Binder variants against a cell wall hydrolase SleB domain-containing protein

Target, a cell wall hydrolase SleB domain-containing protein: MSFLVCWLALTLNIYTEAGGEGTKGMELIADTVVTRVHNKKYPNDICKVVLQPNQFNWTKRLKSKDFNGLLRYQEKVFAERKFGDKERHAYFQAAQIAYKVMKPGYTPKYRYIHFYSGSDKPYWAKGKRAYKYGNHYFLRE

Starting minibinder: SLIEEFKETSEQIDEKDEPKKFEKFFDAFLDFGEESKKFDDDSEEYKDKLKDFIDILKDILNA

Predicted complex (target, then binder):
């Protein structure tokens, strides 16, 4: 996949998962993707990690996993979230973080590989240490 | 194509200018999304909007 397509996919991933969590919450999500890219159990490509089946729920709503599919989803998300100045600022922050972590030689600040949100702990997180930030719980394994 | 042009040109940007050029790119991209959303992907109007966006991107990156 091309750079622009990957940047848009990662921007949407950060925004949909953590757009309301502030800069650190968005960085934690982005760094989870990068940490997966460096793990042999995952694809070695940011786009493939973001667009993996059943990894990020928002991707189930894509009509196609390409530029036009992502662009159409962006416009749908903007309508659903009533895209104004506050949402534009959060989206810009997500877009900047996506661009930063995609640069060659980027090293993740945070090295978590899984996360969940809300109060319902998934079975695979039971008995494991988690770092809570905002509405997310991050795990190293 | 569009994707390779951004990647190739962005590697030449002075580090001091990069945040401003990225913001201009981001604004242009959002405008493109808004202006193009009413046209079919295979329409001449969409192709024209995409071409306009590519030209803006080149101007931003070469400034």

The structures and binding effects described here are computed predictions, and none is a laboratory measurement.

Round 1. Problem: The starting design is the first template, the running best on which changes are made. How does a binder with F22D and F39Y compare? Solution: It ranks far lower, and the template stays. Binder F22 lies against target W7, F92, A95, Q96 and Y99, while binder F39 makes a backbone hydrogen bond to target R72. The variant cannot be placed reliably on the target. A charged aspartate probably suits that largely aromatic patch poorly, though F39Y may also contribute.

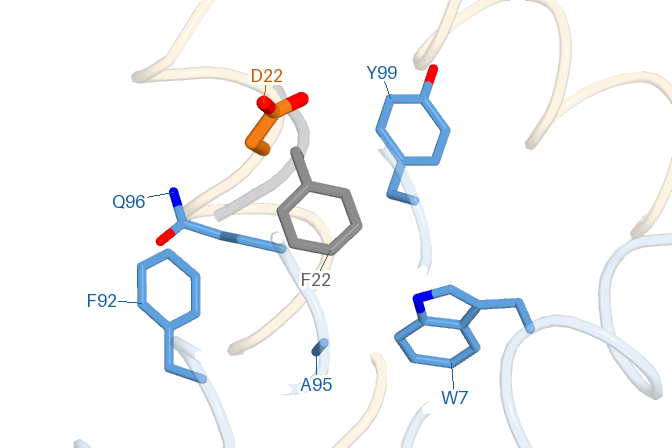
F22D is laid onto the template's pose near target W7, F92 and Y99, with the old side chain gray, the new one orange and target residues blue. Here and below, any dashes link polar atoms that lie close in one sampled model; a bond that most other predictions lack is treated as absent in the text.

Round 2. Problem: What follows from the binder changes F29L and K58E? Solution: The design ranks far lower and is set aside. F29, in the binder's second helix, touches target W7, L8, F67 and L71, whereas binder K58 has no lasting partner on the target. With no dependable pose for the variant, suspicion falls on the lost ring, but the pair does not isolate it.

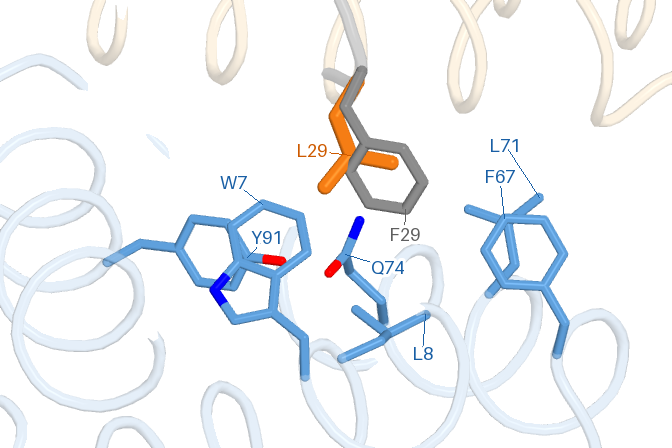
F29L is shown among target W7, L8, F67 and L71.

Round 3. Problem: How do F32M and S36V, both in the binder's second helix, fare? Solution: Together they rank higher and make the new template. M32 keeps the phenylalanine's contact with target L71 but gives up F67. Where serine only grazed target L71 and R72, V36 makes a backbone hydrogen bond to R72. Binder F29 also reaches target L4, binder Y46 settles against target N68 and R72, and binder E34 no longer sits near the like-charged target E75. Valine's side chain cannot form a hydrogen bond, so a subtle reseating of the helix may be at work. Neither change can be credited alone.

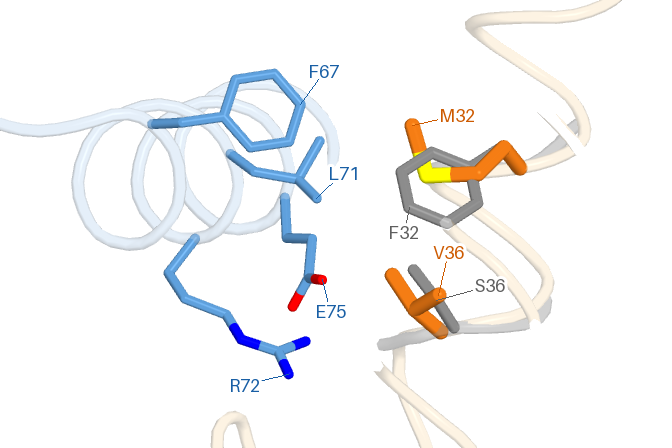
F32M and S36V appear with target F67, L71, R72 and E75.

Round 4. Problem: Where does a binder carrying D40L and L50S rank? Solution: Far lower, so neither change is kept. Loop residue D40 only brushes target R72, while L50, in the binder's third helix, rests on target F67. No trustworthy pose emerges. A small polar serine may weaken both that contact and the binder's own core, and D40L may disturb the loop.

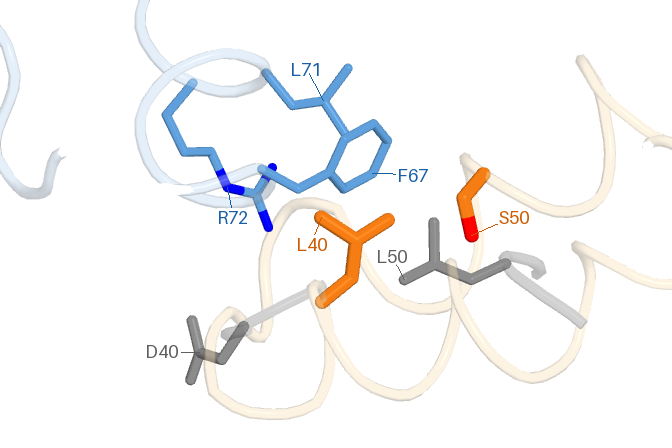
L50S and D40L are laid onto the template's pose beside target F67, L71 and R72.

Round 5. Problem: What is the effect of F29N with D41H? Solution: The template holds, as this pair ranks much lower. Binder F29 spans target L4, W7, L8, F67 and L71; asparagine retains only W7 and adds a hydrogen bond to Q74. Binder H41 still touches target N68 but lacks the aspartate's salt bridge to R72, and the binder shifts. The new hydrogen bond seems a poor exchange for nonpolar packing and a charge pair.

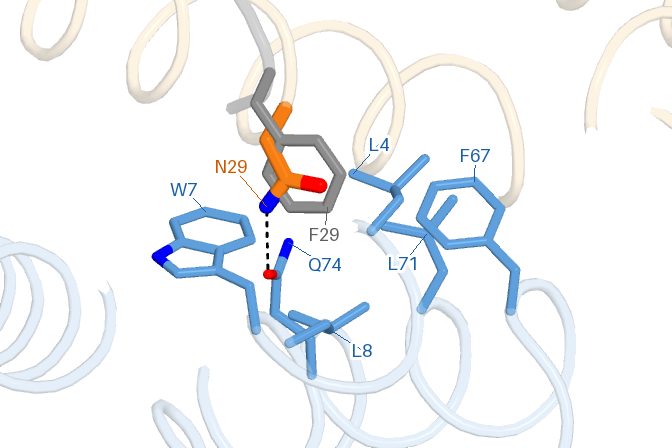
F29N is drawn with target L4, W7, L8, F67, L71 and Q74.

Round 6. Problem: Suppose the binder takes F29L and F39L. What happens? Solution: It ranks far lower, and the template is unchanged. The changes remove the ring facing target W7, L8 and F67 and alter the loop residue whose backbone bonds to target R72. The variant's placement is too uncertain to read contacts from. Leucine can offer the same backbone bond, so reduced packing at binder position 29 is a plausible cause on this template.

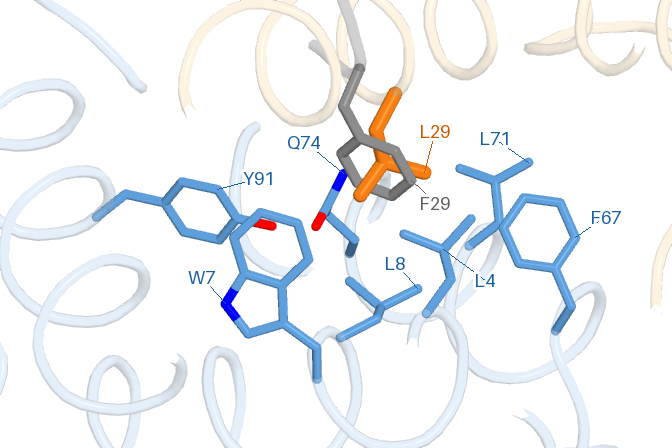
F29L is seen beside target L4, W7, L8, F67 and L71.

Round 7. Problem: How does F29L do alongside F6M, in the binder's first helix? Solution: The combination ranks far lower and is dropped. Binder M6 keeps target F3 and adds M102, but binder L29 holds only target F67. The pose moves, binder M32 leaves target L71, and binder E34 again approaches target E75. The contacts gained apparently cannot offset a loosened center.

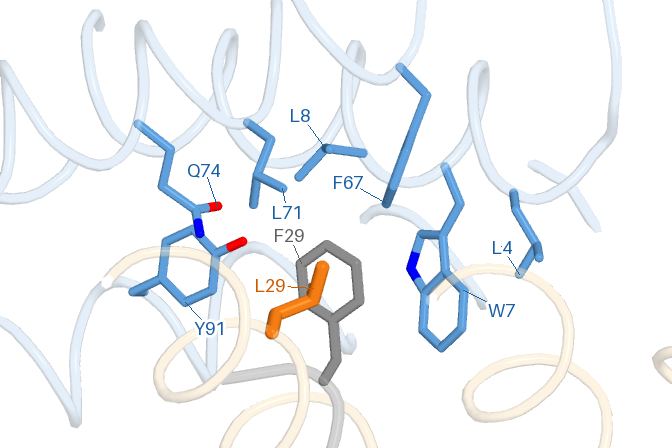
Target W7, F67, L71 and Y91 are among the residues drawn around F29L.

Round 8. Problem: And if the binder pairs E23K with F29L? Solution: This also ranks far lower, leaving the template in place. Binder E23 lies against target F92, and lysine reverses its charge. No reliable pose shows what either new residue does. Since every F29L pair so far has fallen, the shared change is the likeliest cause in these designs, although it has not been tested alone.

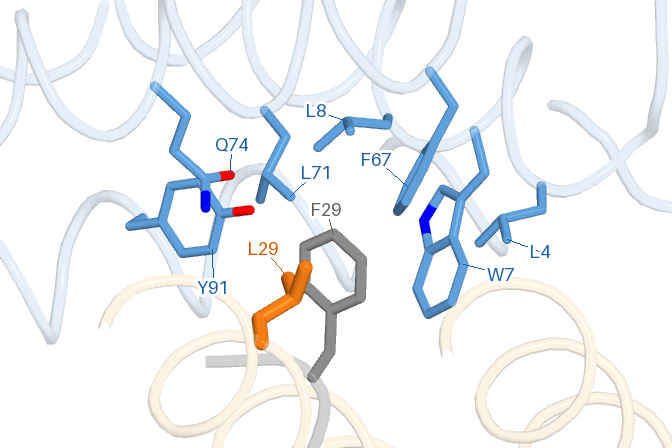
F29L is pictured near target W7, L8, F67 and Q74.

Round 9. Problem: What do E18W and F26L do to the binder's standing? Solution: It ranks much lower, and both are discarded. Binder E18 has a hydrogen bond to target Y99 and a salt bridge to K103; tryptophan merely leans on Y99. Binder L26 keeps target W7, F92 and A95 but loses Y91. Nearby, binder F22 lets go of target F92, and binder F25 and F29 of target L4. Thinner packing, the missing polar links or both could explain the drop.

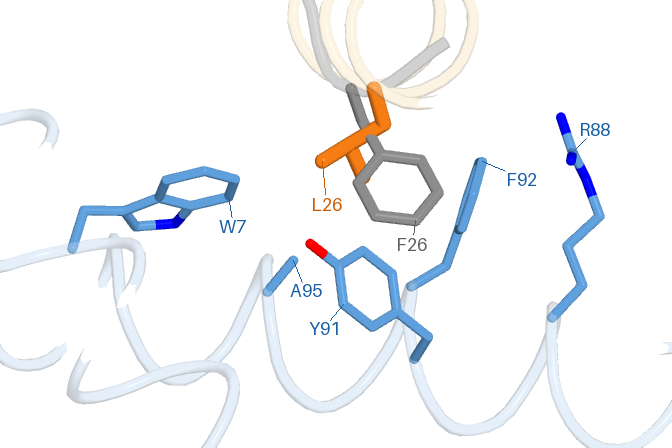
F26L is shown with target W7, R88, Y91, F92 and A95.

Round 10. Problem: How does the binder respond to G33L and Y46A? Solution: The result ranks far lower and is not carried forward. Binder G33 sits just within reach of target L71 and E75. Binder Y46 hydrogen-bonds to target N68 and also lies against L71 and R72. The variant finds no convincing pose. Leucine may crowd a place where the helices come close, while alanine removes both the tyrosine's ring and its hydroxyl.

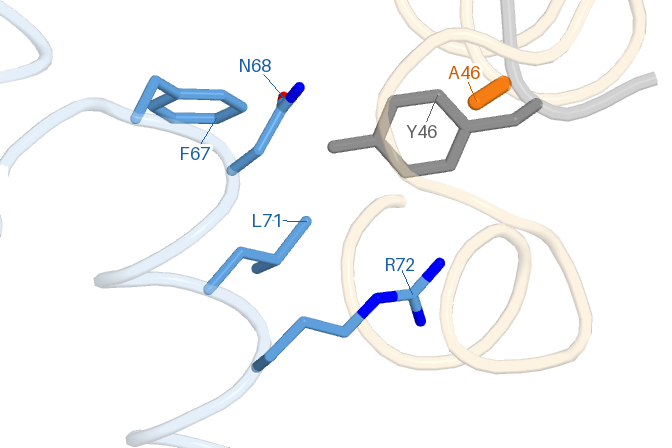
Y46A is laid onto the template's pose next to target F67, N68, L71 and R72.

Round 11. Problem: F22I and L50F each swap one nonpolar binder residue for another. Where do they rank? Solution: Far lower, so the template stands. Binder F22 normally fills the patch around target W7, F92 and Y99, and binder L50 meets target F67. The new pose is unresolved. Branched isoleucine may cover less of the patch and suit the helix less well, and phenylalanine may be too bulky at position 50.

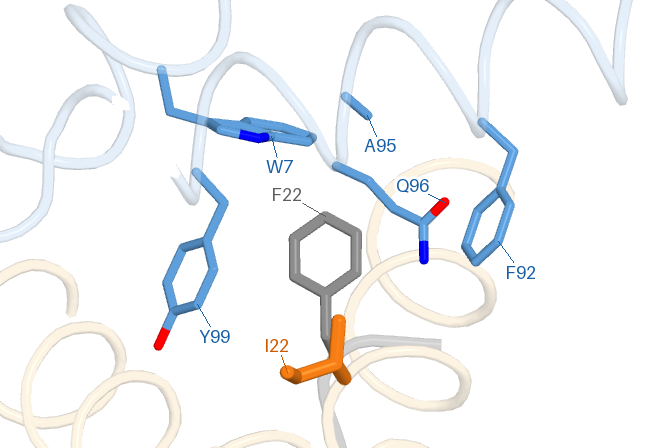
F22I is overlaid on the template's pose with target W7, F92, A95, Q96 and Y99.

Round 12. Problem: What comes of D14F, in the binder's first helix? Solution: It ranks higher and becomes the template. The aspartate has no stable contact with the target, whereas phenylalanine nestles against target F3, L4, W7 and Y99 and makes a backbone hydrogen bond to Y99. Binder F6 moves from target F3 to L4 and F67, and binder E18 loses its hydrogen bond to target Y99. This single change earns the credit, probably because its ring covers nonpolar surface that a carboxylate could not use.

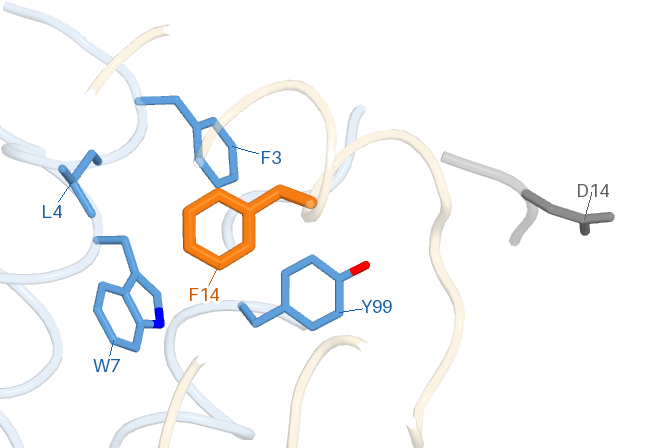
D14F is shown with target F3, L4, W7 and Y99, the old binder laid onto the new pose.

Round 13. Problem: With binder F14 in place, how do F22M and F39P compare? Solution: They rank far lower and are left behind. Of the ring's partners, binder M22 retains only target Y99. Binder P39 loses the backbone hydrogen bond to target R72, and the binder changes position. Flexible methionine probably replaces a broad ring poorly, and proline may reshape the loop by restricting its backbone.

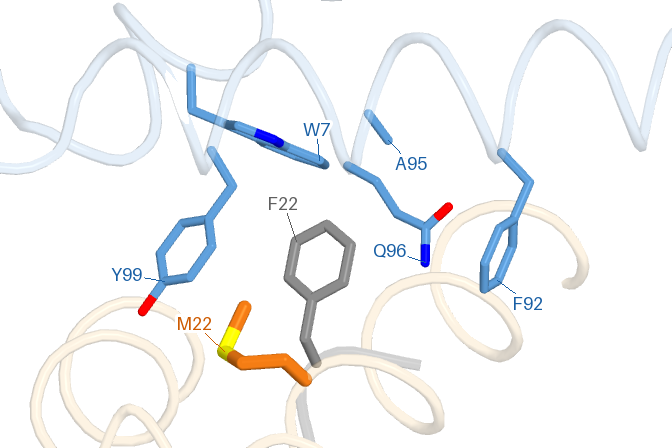
F22M appears beside target W7, F92, A95, Q96 and Y99.

Round 14. Problem: What happens when the binder receives S10L and D17W? Solution: A much lower ranking leaves the template as it is. Binder S10 touches target L4, while leucine meets W7 instead. Binder D17 has a hydrogen bond to target Y99 and a salt bridge to K103, which tryptophan trades for contact with F92. In the altered pose, binder F14 also loses its backbone bond to target Y99. The added bulk seems to displace the binder.

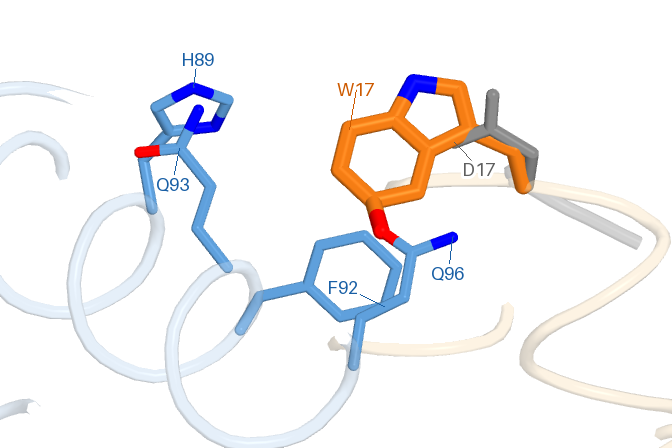
D17W is drawn with target H89, F92, Q93 and Q96, the old binder laid onto the new pose.

Round 15. Problem: How does a binder with F14V and Y46Q fare? Solution: It ranks far lower, so F14 and Y46 remain. Valine reaches target F3 and L4 but neither W7 nor Y99, and glutamine fails to keep the tyrosine's hydrogen bond to target N68. The binder moves, and its F22 loses target F92. Both ends of the interface appear weakened, in proportions this pair cannot reveal.

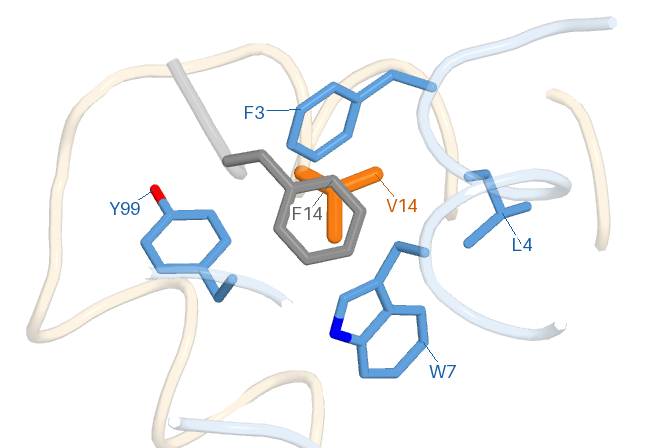
F14V is seen with target F3, L4, W7 and Y99.

Round 16. Problem: What does the binder loop change E18D do? Solution: The ranking is about level, and the template keeps E18. Both acids only skim target Y99, which may be why the shorter one is tolerated. Binder D17 loses a hydrogen bond to target Y99 without evident cost.

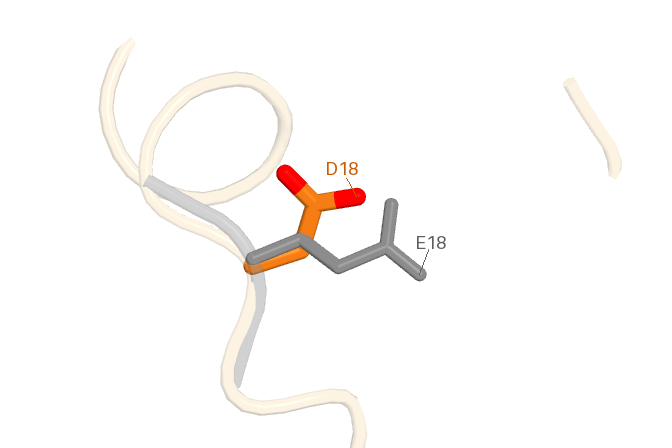
E18D is shown with no target residue near enough to draw.

Round 17. Problem: Where do F6M and M32F place the binder? Solution: It ranks higher, and both changes enter the template. M6 touches target L4 and F67, just as the phenylalanine did. Restoring binder F32 adds target F67 to the existing contact with L71. That wider coverage may help, but M6 could matter too. The outcome also cautions against assuming that F32M drove the gain in round 3.

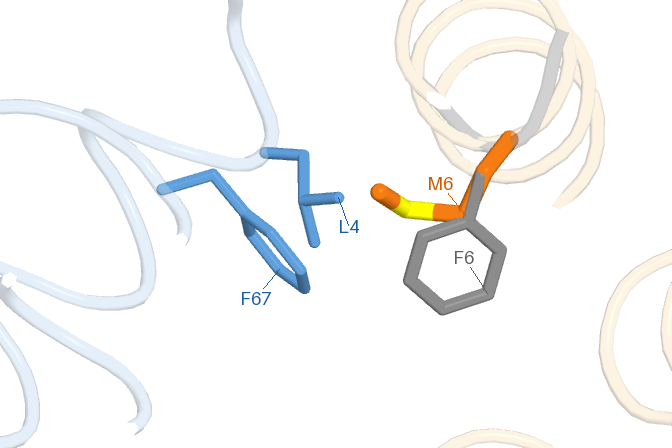
F6M is pictured beside target L4 and F67.

Round 18. Problem: How do the binder changes F29L and F39L fare on this template? Solution: They rank about the same and are not adopted. Binder L29 keeps target W7 and F67 while losing L8 and L71. Binder L39 preserves the backbone hydrogen bond to target R72, and binder K37 gains one to the same residue. This pair ranked far lower in round 6, and the local contacts do not settle why. Perhaps the intervening changes, including the F14 anchor, steady the binder enough to tolerate leucine.

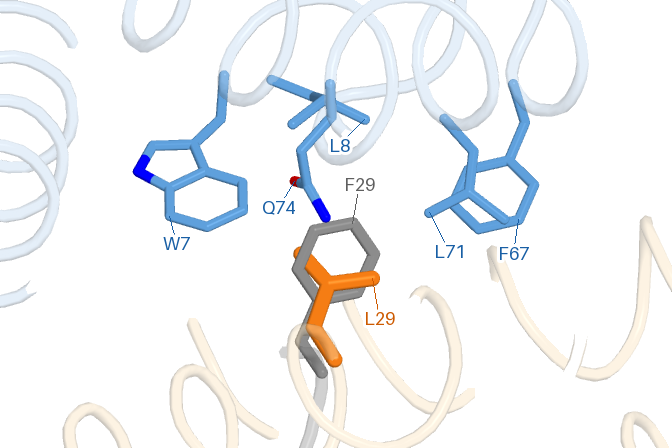
F29L is shown with target W7, L8, F67, L71 and Q74.

The best design is the template from round 17. It differs from the start by F6M, D14F and S36V, ranks far higher, and has a confidently predicted interface.

Its sequence: SLIEEMKETSEQIFEKDEPKKFEKFFDAFLDFGEEVKKFDDDSEEYKDKLKDFIDILKDILNA

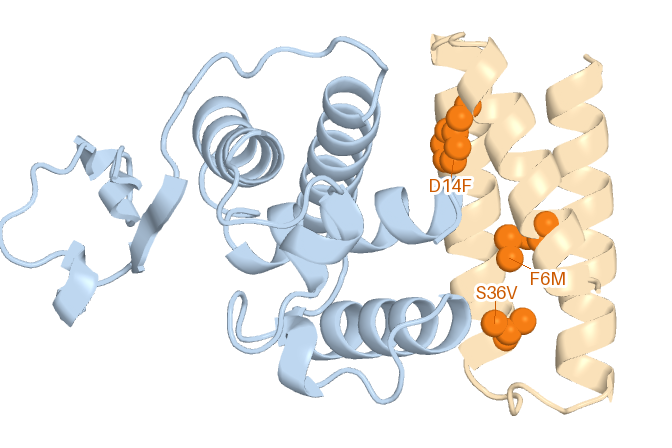
The whole final complex shows the target in pale blue and the binder in pale orange, with the side chains changed by F6M, D14F and S36V as orange spheres.

The predictions favor a broad nonpolar face against the target's helices. Binder F14 covers target F3, L4, W7 and Y99, and binder F22 and F26 cover the patch around target W7, F92 and A95. Binder F29 and F32 meet target F67 and L71, with binder M6, F25 and L30 extending the surface. Phenylalanine at position 14 has the clearest support, since the other substitutions on this face come in pairs.

Around that face, the predictions favor polar links: binder D17, D27 and D41 paired with target K103, R88 and R72 respectively, binder Y46 hydrogen-bonded to target N68, and backbone bonds from binder V36 and F39 to target R72. They argue against polar residues at binder positions 22, 29 and 50, against giving up the rings at 14, 22, 26 and 46, against extra bulk at 10, 17 and 33, and against proline at 39. Leucine at 29 is tolerated only in the best design, so phenylalanine remains the safer choice for predicted binding.